# Antibody Fv variants against nitrogen regulatory protein P-II

The target was nitrogen regulatory protein P-II from Halanaerobium: MKKIEAYIRPEKLNDLIDILESLGLKELSLSEIKNYNFKQIDPRTDYFDIDKLKRKIKVELIINYNEVDKFVDAIKKAANTGNFGDGKIFVYDIENAVRIRTGEEGVKAL

Starting Fv, numbered sequentially along each chain: VH: QVQLVQSGAEVKKPGSSVKVSCKASGGSVIYSSSSWVRQAPGQGLEYLGYIPLNVGTPRYNQKFKGRVTITADKSTSTAYMELSSLRSEDTAVYYCARLEIDLEVKRDSEYWGQGTMVTVSS VL: DVVMTQSPLSLPVTLGQPASISCRSSQSFVGSLLPPELYWFQQRPGQSPRRLIYKISNRDSGVPDRFSGSGSGTDFTLKISRVEAEDVGVYYCMQKFGSLRTFGQGTKLEIK

Predicted starting complex, target first:
């Protein structure tokens, strides 16, 4: 099992949702985050202002290890503008998953 | 270019079911979906639901949940919409539409069938 | 339930003059993680619908540049800069929000 964690531009979320649905994804988790980029803040003249930070959408999904390349490729292509700030995709190994309601473990918990 | 050809007009009695087919000629991409829309005589468009063609999990307009079933057969490039427990207000032209997304060129295309008249009368 | 309200419902226009169609959503999605998308469709007499505009302002392939879409929040507009005879028909907005899709009631464009 693998966890994919992607940080993408907010305006790419709708396209990504459509693509992930077409790949058979059943669910994902979304959160809005503020991105602090040290290269975009001039410490000599600026003060920290949370309202000036770039918004990103954090997208999390758990998939079978044999589907990782397919999903990573799709996320990369759907979210790419070619400009700085397109975001990143992280892939994690998942030791175990447990469904809280039933106690099912591993891929059965997904 | 993808063409969508729908099954022919049908006349049905109240309480029966109708199943409309929508066959695509050409173009099959894994990021495609088939949508169903209806239009009662002299009225506007009403969305019924859609199905992602690769994995076949349909989504329905809640108004029609329980009466509408949308399916797809990838081997024949055909989508289906079945409406059960028909009433006179279900008299309409039923359209299929197909969205195809090409991630390589970052473009989508939308195609519509010719429509299928379904008449529900006693 | 989301309701899409179009205005006007009937739009007689002189050839060569501009036309403007408004579409308003009953529900704001300001602050939503999954913002709504707005589409415009044209249905010529006796024909199937055709998508004109996707995602508020993007023209579909083959759509003349005299068509433009704009708007944000709950208020959206389709403009035709110079109406031609072939533009006769009914125009629908549609809002997409996740799996939810809702059409407006339609605007019939006619030549005076």
């Amino acid at each position: 099992m693998k966890k994919i964690e992607a940080y993408i531009r907010p305006e790419k979320l709708n396209d990504l949702i459509d693509i992930l649905e077409s790949l058979g994804l059943k669910e994902l988790s979304l959160s809005e985050i503020k991105n602090y980029n040290f290269k975009q803040i001039d410490p000599r003249t600026d003060y920290f202002d949370i309202d000036k930070l770039k918004r990103k959408i954090k997208v999390e999904l758990i998939i079978n290890y044999n589907e990782v390349d397919k999903f990573v490729d799709a996320i990369k292509k759907a979210a790419n503008t070619g400009n700085f700030g397109d975001g990143k995709i992280f892939v994690y190994d998942i030791e175990n998953a447990v469904r809280i309601r039933t106690g099912e473990e591993g891929v059965k918990a997904l | 270019q993808v063409q969508l050809v729908q099954s022919g007009a049908e006349v049905k009695k109240p309480g029966s079911s109708v199943k409309v087919s929508c066959k695509a000629s050409g173009g099959s991409v894994i990021y495609s979906s088939s949508s169903w829309v209806r239009q009662a005589p002299g009225q506007g468009l009403e969305y019924l639901g859609y199905i992602p063609l690769n994995v076949g999990t349909p989504r329905y307009n809640q108004k029609f949940k329980g009466r509408v079933t949308i399916t797809a057969d990838k081997s024949t490039s055909t989508a289906y919409m079945e409406l059960s427990s028909l009433r006179s207000e279900d008299t309409a032209v039923y359209y299929c539409a197909r969205l195809e997304i090409d991630l390589e060129v970052k473009r989508d295309s939308e195609y519509w069938g010719q429509g299928t008249m379904v008449t529900v009368s006693s | 339930d989301v309701v899409m309200t179009q205005s006007p419902l009937s739009l007689p226009v002189t050839l060569g003059q501009p036309a403007s169609i408004s579409c308003r959503s009953s529900q704001s999605f300001v602050g939503s993680l999954l913002p709504p998308e707005l589409y415009w469709f044209q249905q010529r007499p006796g024909q199937s619908p055709r998508r004109l505009i996707y995602k508020i302002s993007n023209r579909d392939s083959g759509v003349p540049d005299r068509f433009s879409g704009s708007g944000s929040g709950t208020d959206f507009t389709l403009k035709i800069s110079r109406v031609e005879a072939e533009d006769v028909g009914v125009y629908y907005c549609m809002q997409k929000f996740g799996s939810l899709r809702t059409f407006g009631q339609g605007t019939k464009l006619e030549i005076k």

All structures and binding outcomes here are predictions, with no affinity measurements behind them.

## 1. VH Tyr31Trp + VH Tyr50Asp

Computed binding went down sharply with VH Tyr31Trp + VH Tyr50Asp. In the starting design, VH Tyr31 lay against target Ile19 and Leu23, and VH Tyr50 hydrogen-bonded to target Glu21. The variant could not be placed reliably. Tryptophan may have crowded the hydrophobic patch, or aspartate may have repelled the glutamate, but the round did not separate these effects.

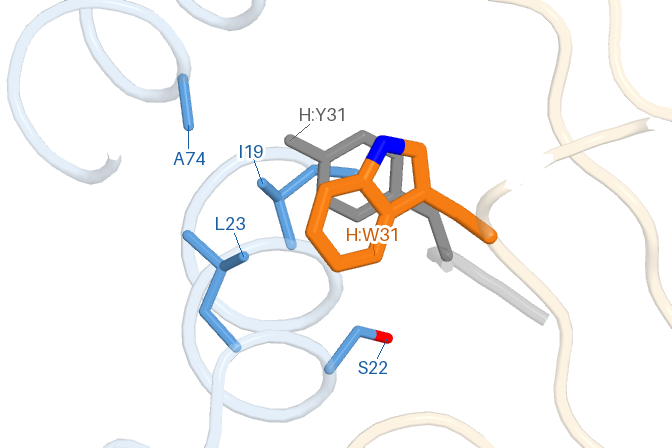
VH Tyr31Trp is overlaid on the starting pose, with the old side chain gray, the new one orange, and target Ile19, Ser22, Leu23 and Ala74 blue. Dashes in these pictures mark polar contacts in a single prediction; the discussion ignores those that don't recur across predictions.

## 2. VH Pro52Leu

The VH Pro52Leu variant was predicted to bind far worse than the start. Proline had rested against target Glu21, and its replacement left no dependable model of the complex. A larger, branched, nonpolar side chain may have suited this acidic spot poorly.

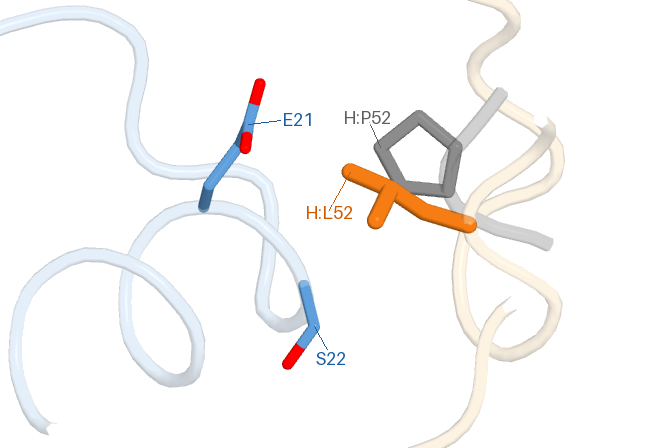
VH Pro52Leu is shown with target Glu21 and Ser22.

## 3. VH Tyr31Phe

With VH Tyr31Phe alone, computed binding went down. Phenylalanine kept the ring that had met target Ile19 and Leu23 but lacked the hydroxyl. That suggested a role for the hydroxyl, although the starting contacts did not explain it and the variant's placement was uncertain.

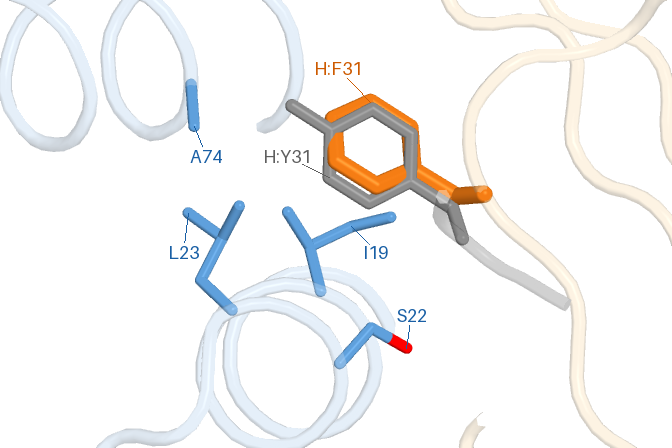
VH Tyr31Phe appears beside target Ile19, Ser22, Leu23 and Ala74.

## 4. VH Ser32Tyr + VH Asn54His

VH Ser32Tyr + VH Asn54His sent computed binding steeply down. Both original residues had only grazed target Ser22, with VH Asn54 also brushing target Leu23. No credible pose emerged; one or both rings may have been too bulky for this edge of the site.

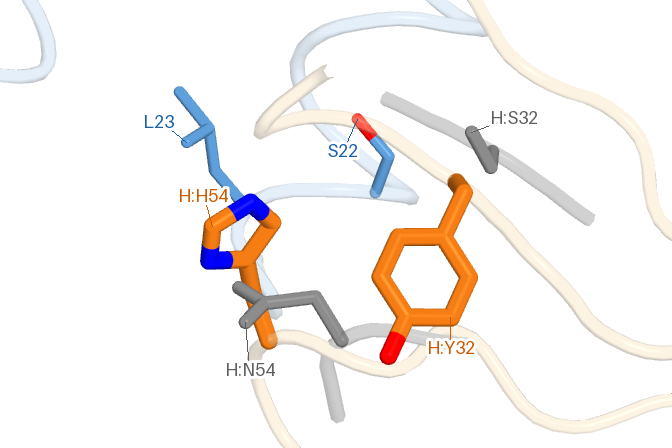
VH Ser32Tyr + VH Asn54His is shown with target Ser22 and Leu23.

## 5. VH Leu103Tyr

The Fv carrying VH Leu103Tyr was predicted to bind much worse. This CDR-H3 leucine had nestled among target Ile19, Lys77 and Ala78. Tyrosine's contacts could not be established, but its longer, rigid side chain plausibly fitted badly between these helical residues.

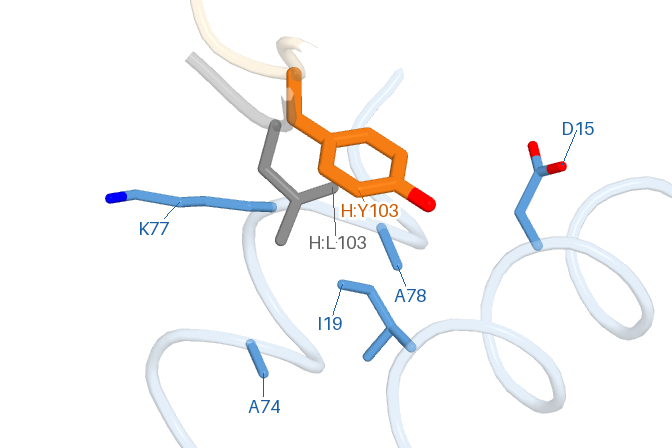
VH Leu103Tyr is drawn among target Asp15, Ile19, Ala74, Lys77 and Ala78.

## 6. VH Tyr31Phe + VL Leu34Tyr

Computed binding went far down with VH Tyr31Phe + VL Leu34Tyr, leaving the start as the working design. VL Leu34 had contacted target Leu13 and Asn14, and the variant had no trustworthy pose. The loss exceeded that from VH Tyr31Phe alone, suggesting that the larger VL side chain added its own penalty.

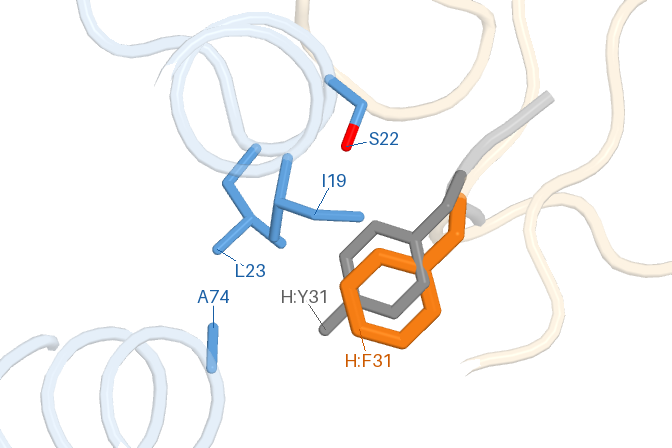
VH Tyr31Phe is shown near target Ile19, Ser22, Leu23 and Ala74.

## 7. VH Ile101His

Computed binding went up with VH Ile101His, which entered the working design. Histidine leaned on target Ile19 as isoleucine had. Elsewhere, VH Lys106 gained contact with target Asn80, VL Glu37 was no longer near the like-charged target Asp18, and VH Thr57 lost its hydrogen bond to target Lys26. A polar ring may have better suited a hydrophobic spot bordered by acidic residues.

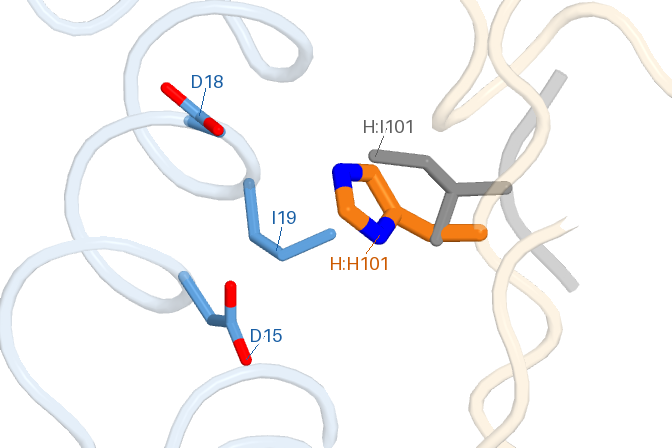
VH Ile101His appears with target Asp15, Asp18 and Ile19.

## 8. VL Pro35Lys

The VL Pro35Lys variant was predicted to bind better and became the working design. Both residues hydrogen-bonded to target Asn14 through their backbone, so the benefit was probably indirect, perhaps from a less constrained CDR-L1. New hydrogen bonds joined VL Glu37 to target Asn14 and VH Lys106 to the backbone of target Lys77, while VL Leu34 lost touch with target Leu13.

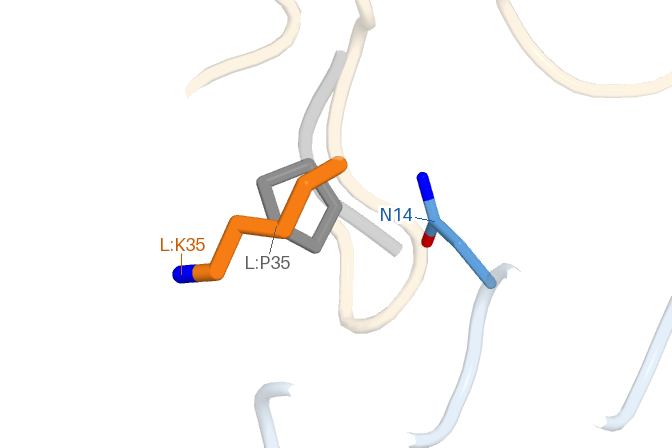
VL Pro35Lys is shown beside target Asn14.

## 9. VL Lys96Asn

VL Lys96Asn drove computed binding far down and was discarded. The lysine had formed a salt bridge with target Asp18, which the shorter, neutral asparagine could not replace. Losing that pairing was the likely cause, although the variant gave no reliable complex to inspect.

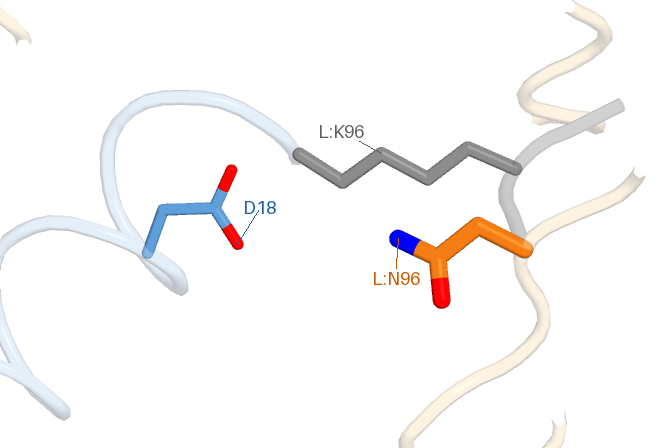
VL Lys96Asn is drawn with target Asp18.

## 10. VH Ser32Pro

With VH Ser32Pro, the Fv was predicted to bind worse than the working design. Serine had only skimmed target Ser22, and proline made no consistent contact. However, VH Tyr31 came away from target Ile19, and target Lys77 lost both its packing with VH Glu104 and its backbone hydrogen bond to VH Lys106. Proline may have reshaped CDR-H1 and disturbed its neighbors.

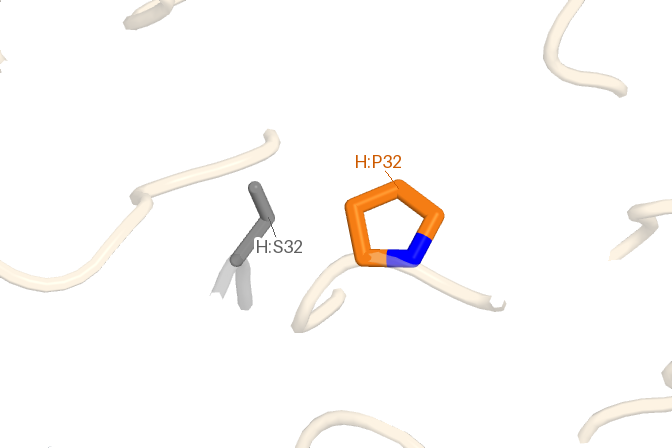
VH Ser32Pro is shown with no target residue near enough to draw.

## 11. VH Lys106Trp

Computed binding went down with VH Lys106Trp, which was not kept. Lysine had hydrogen-bonded to the backbone of target Lys77 and Asn80, at the end of a helix. Tryptophan instead lay against target Lys77 and Ala78, while VH Leu103 lost contact with that alanine. The new packing apparently did not repay the lost interactions.

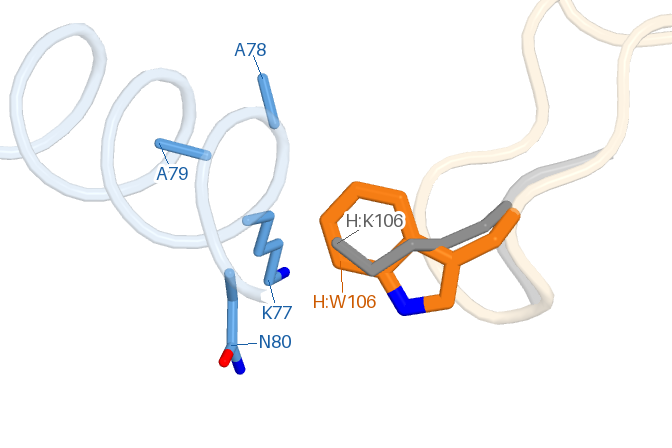
VH Lys106Trp appears alongside target Lys77, Ala78, Ala79 and Asn80.

## 12. VH His101Lys + VH Lys106Asp

VH His101Lys + VH Lys106Asp left computed binding about level, so the working design stood. VH Lys101 kept contact with target Ile19, added contact with Asp18 and formed a salt bridge to Asp15. VH Asp106 exchanged the backbone hydrogen bonds for a salt bridge to target Lys12, but sat near the like-charged target Asp15. Gains and losses may have cancelled.

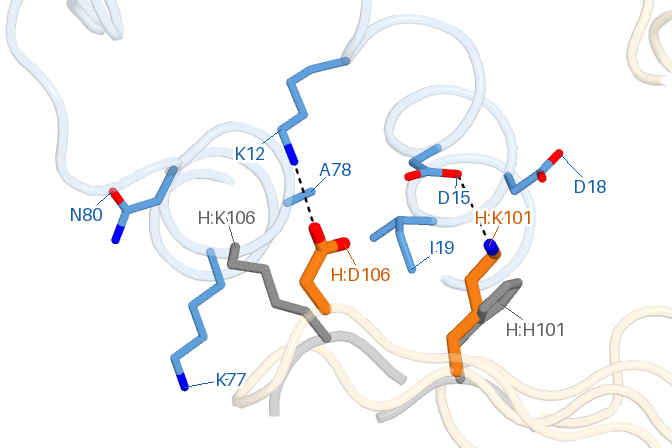
VH His101Lys + VH Lys106Asp is shown with target Lys12, Asp15, Asp18, Ile19, Lys77, Ala78 and Asn80.

## 13. VH Arg59Phe + VL Leu33Asp

The variant with VH Arg59Phe + VL Leu33Asp was predicted to bind far worse and was dropped. VH Arg59 had formed a salt bridge with target Glu21, and VL Leu33 had covered target strand residues Leu30, Ser31 and Glu32. The new binding geometry was unresolved. Removing the positive charge, or exchanging leucine for an acid beside target Glu32, could each have contributed.

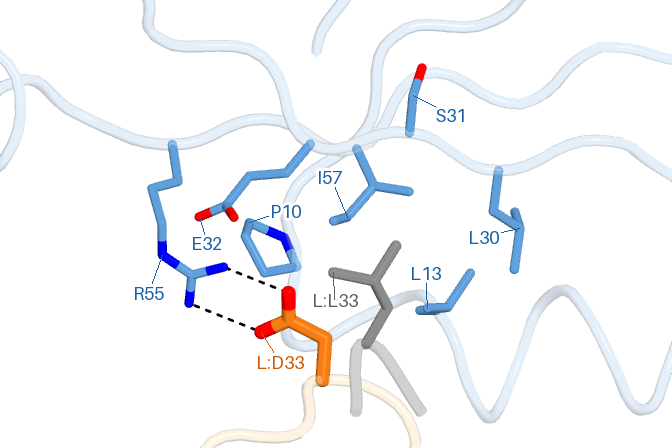
VL Leu33Asp is drawn with target residues including Leu13, Leu30, Ser31, Glu32 and Ile57.

## 14. VH Pro52Gln + VH Thr57Asn

Computed binding was essentially unchanged by VH Pro52Gln + VH Thr57Asn, and neither mutation was retained. Glutamine hydrogen-bonded to target Glu21 and touched Ser22. The VH Thr57 hydrogen bond to target Lys26, seen again in the working design, gave way to a glancing contact, and VH Asn54 lost a bond to the backbone of target Ser22. Together with round 2, this suggested that VH position 52 tolerated a polar replacement better than a branched hydrophobic one.

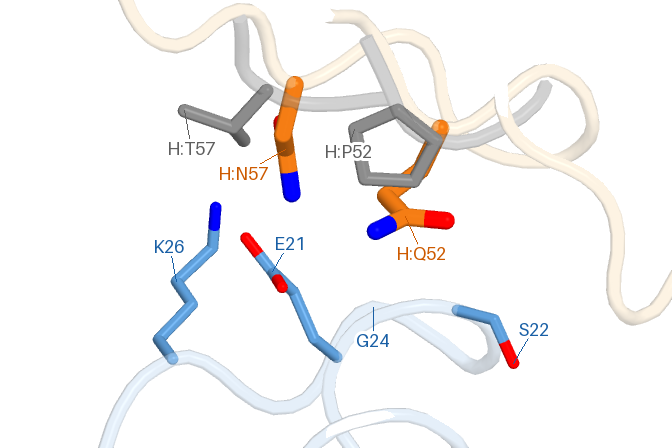
VH Pro52Gln + VH Thr57Asn appears with target Glu21, Ser22, Gly24 and Lys26.

## 15. VH Val55Ser + VH His101Tyr

With VH Val55Ser + VH His101Tyr, computed binding went up, and both mutations were kept. Serine traded valine's packing against target Leu23 and Gly24 for a hydrogen bond to the backbone of target Glu21. Tyrosine maintained contact with target Ile19, while VH Leu103 left that residue and VL Leu34 regained target Leu13. The new hydrogen bond, the larger ring or both may have helped.

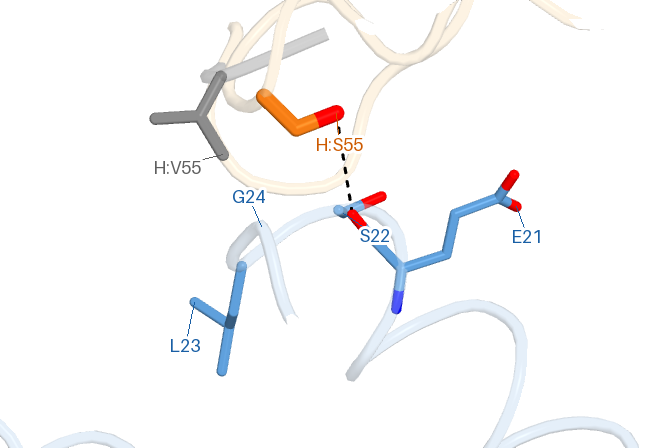
VH Val55Ser is shown with target Glu21, Ser22, Leu23 and Gly24.

## Final design

The best design carried VH Val55Ser + VH Ile101Tyr + VL Pro35Lys relative to the start. It was predicted to bind far better than the starting Fv, with a confidently modelled interface.

Final sequence: VH: QVQLVQSGAEVKKPGSSVKVSCKASGGSVIYSSSSWVRQAPGQGLEYLGYIPLNSGTPRYNQKFKGRVTITADKSTSTAYMELSSLRSEDTAVYYCARLEYDLEVKRDSEYWGQGTMVTVSS VL: DVVMTQSPLSLPVTLGQPASISCRSSQSFVGSLLKPELYWFQQRPGQSPRRLIYKISNRDSGVPDRFSGSGSGTDFTLKISRVEAEDVGVYYCMQKFGSLRTFGQGTKLEIK

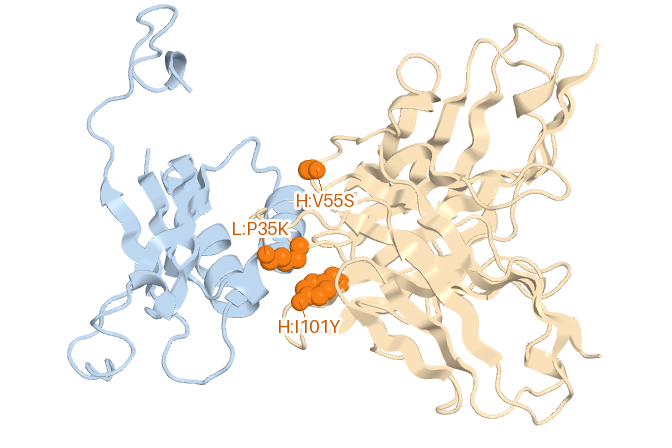
The final complex is shown with the target pale blue, the Fv pale orange and side chains differing from the start as orange spheres.

## What the predictions favored

The predictions favored positive charges facing the target's acidic helix: VL Lys55 at Asp15, VL Lys96 at Asp18 and VH Arg59 at Glu21, which also hydrogen-bonded to VH Tyr50. Of these, only VL Lys96 was tested alone. VH Glu104 supplied the opposite charge for target Lys77.

Around target Ile19 and Leu23, the preferred side chains were rings with polar groups: tyrosine at VH 31 and histidine or tyrosine at VH 101. Leucines at VH 103, VL 33 and VL 34 provided further packing. Hydrogen bonds to the target backbone came from VH Asn54, Ser55 and Lys106, while target Asn14 was held by VL Glu37 and the backbone of VL 35, where lysine outperformed proline.

The predictions argued against replacing VH Leu103 or VL Leu34 with tyrosine, removing the VH Tyr31 hydroxyl or the VL Lys96 charge, and placing proline at VH 32, leucine at VH 52 or tryptophan at VH 106. Overall, they favored matched charges and hydrogen bonds around a closely fitted hydrophobic patch.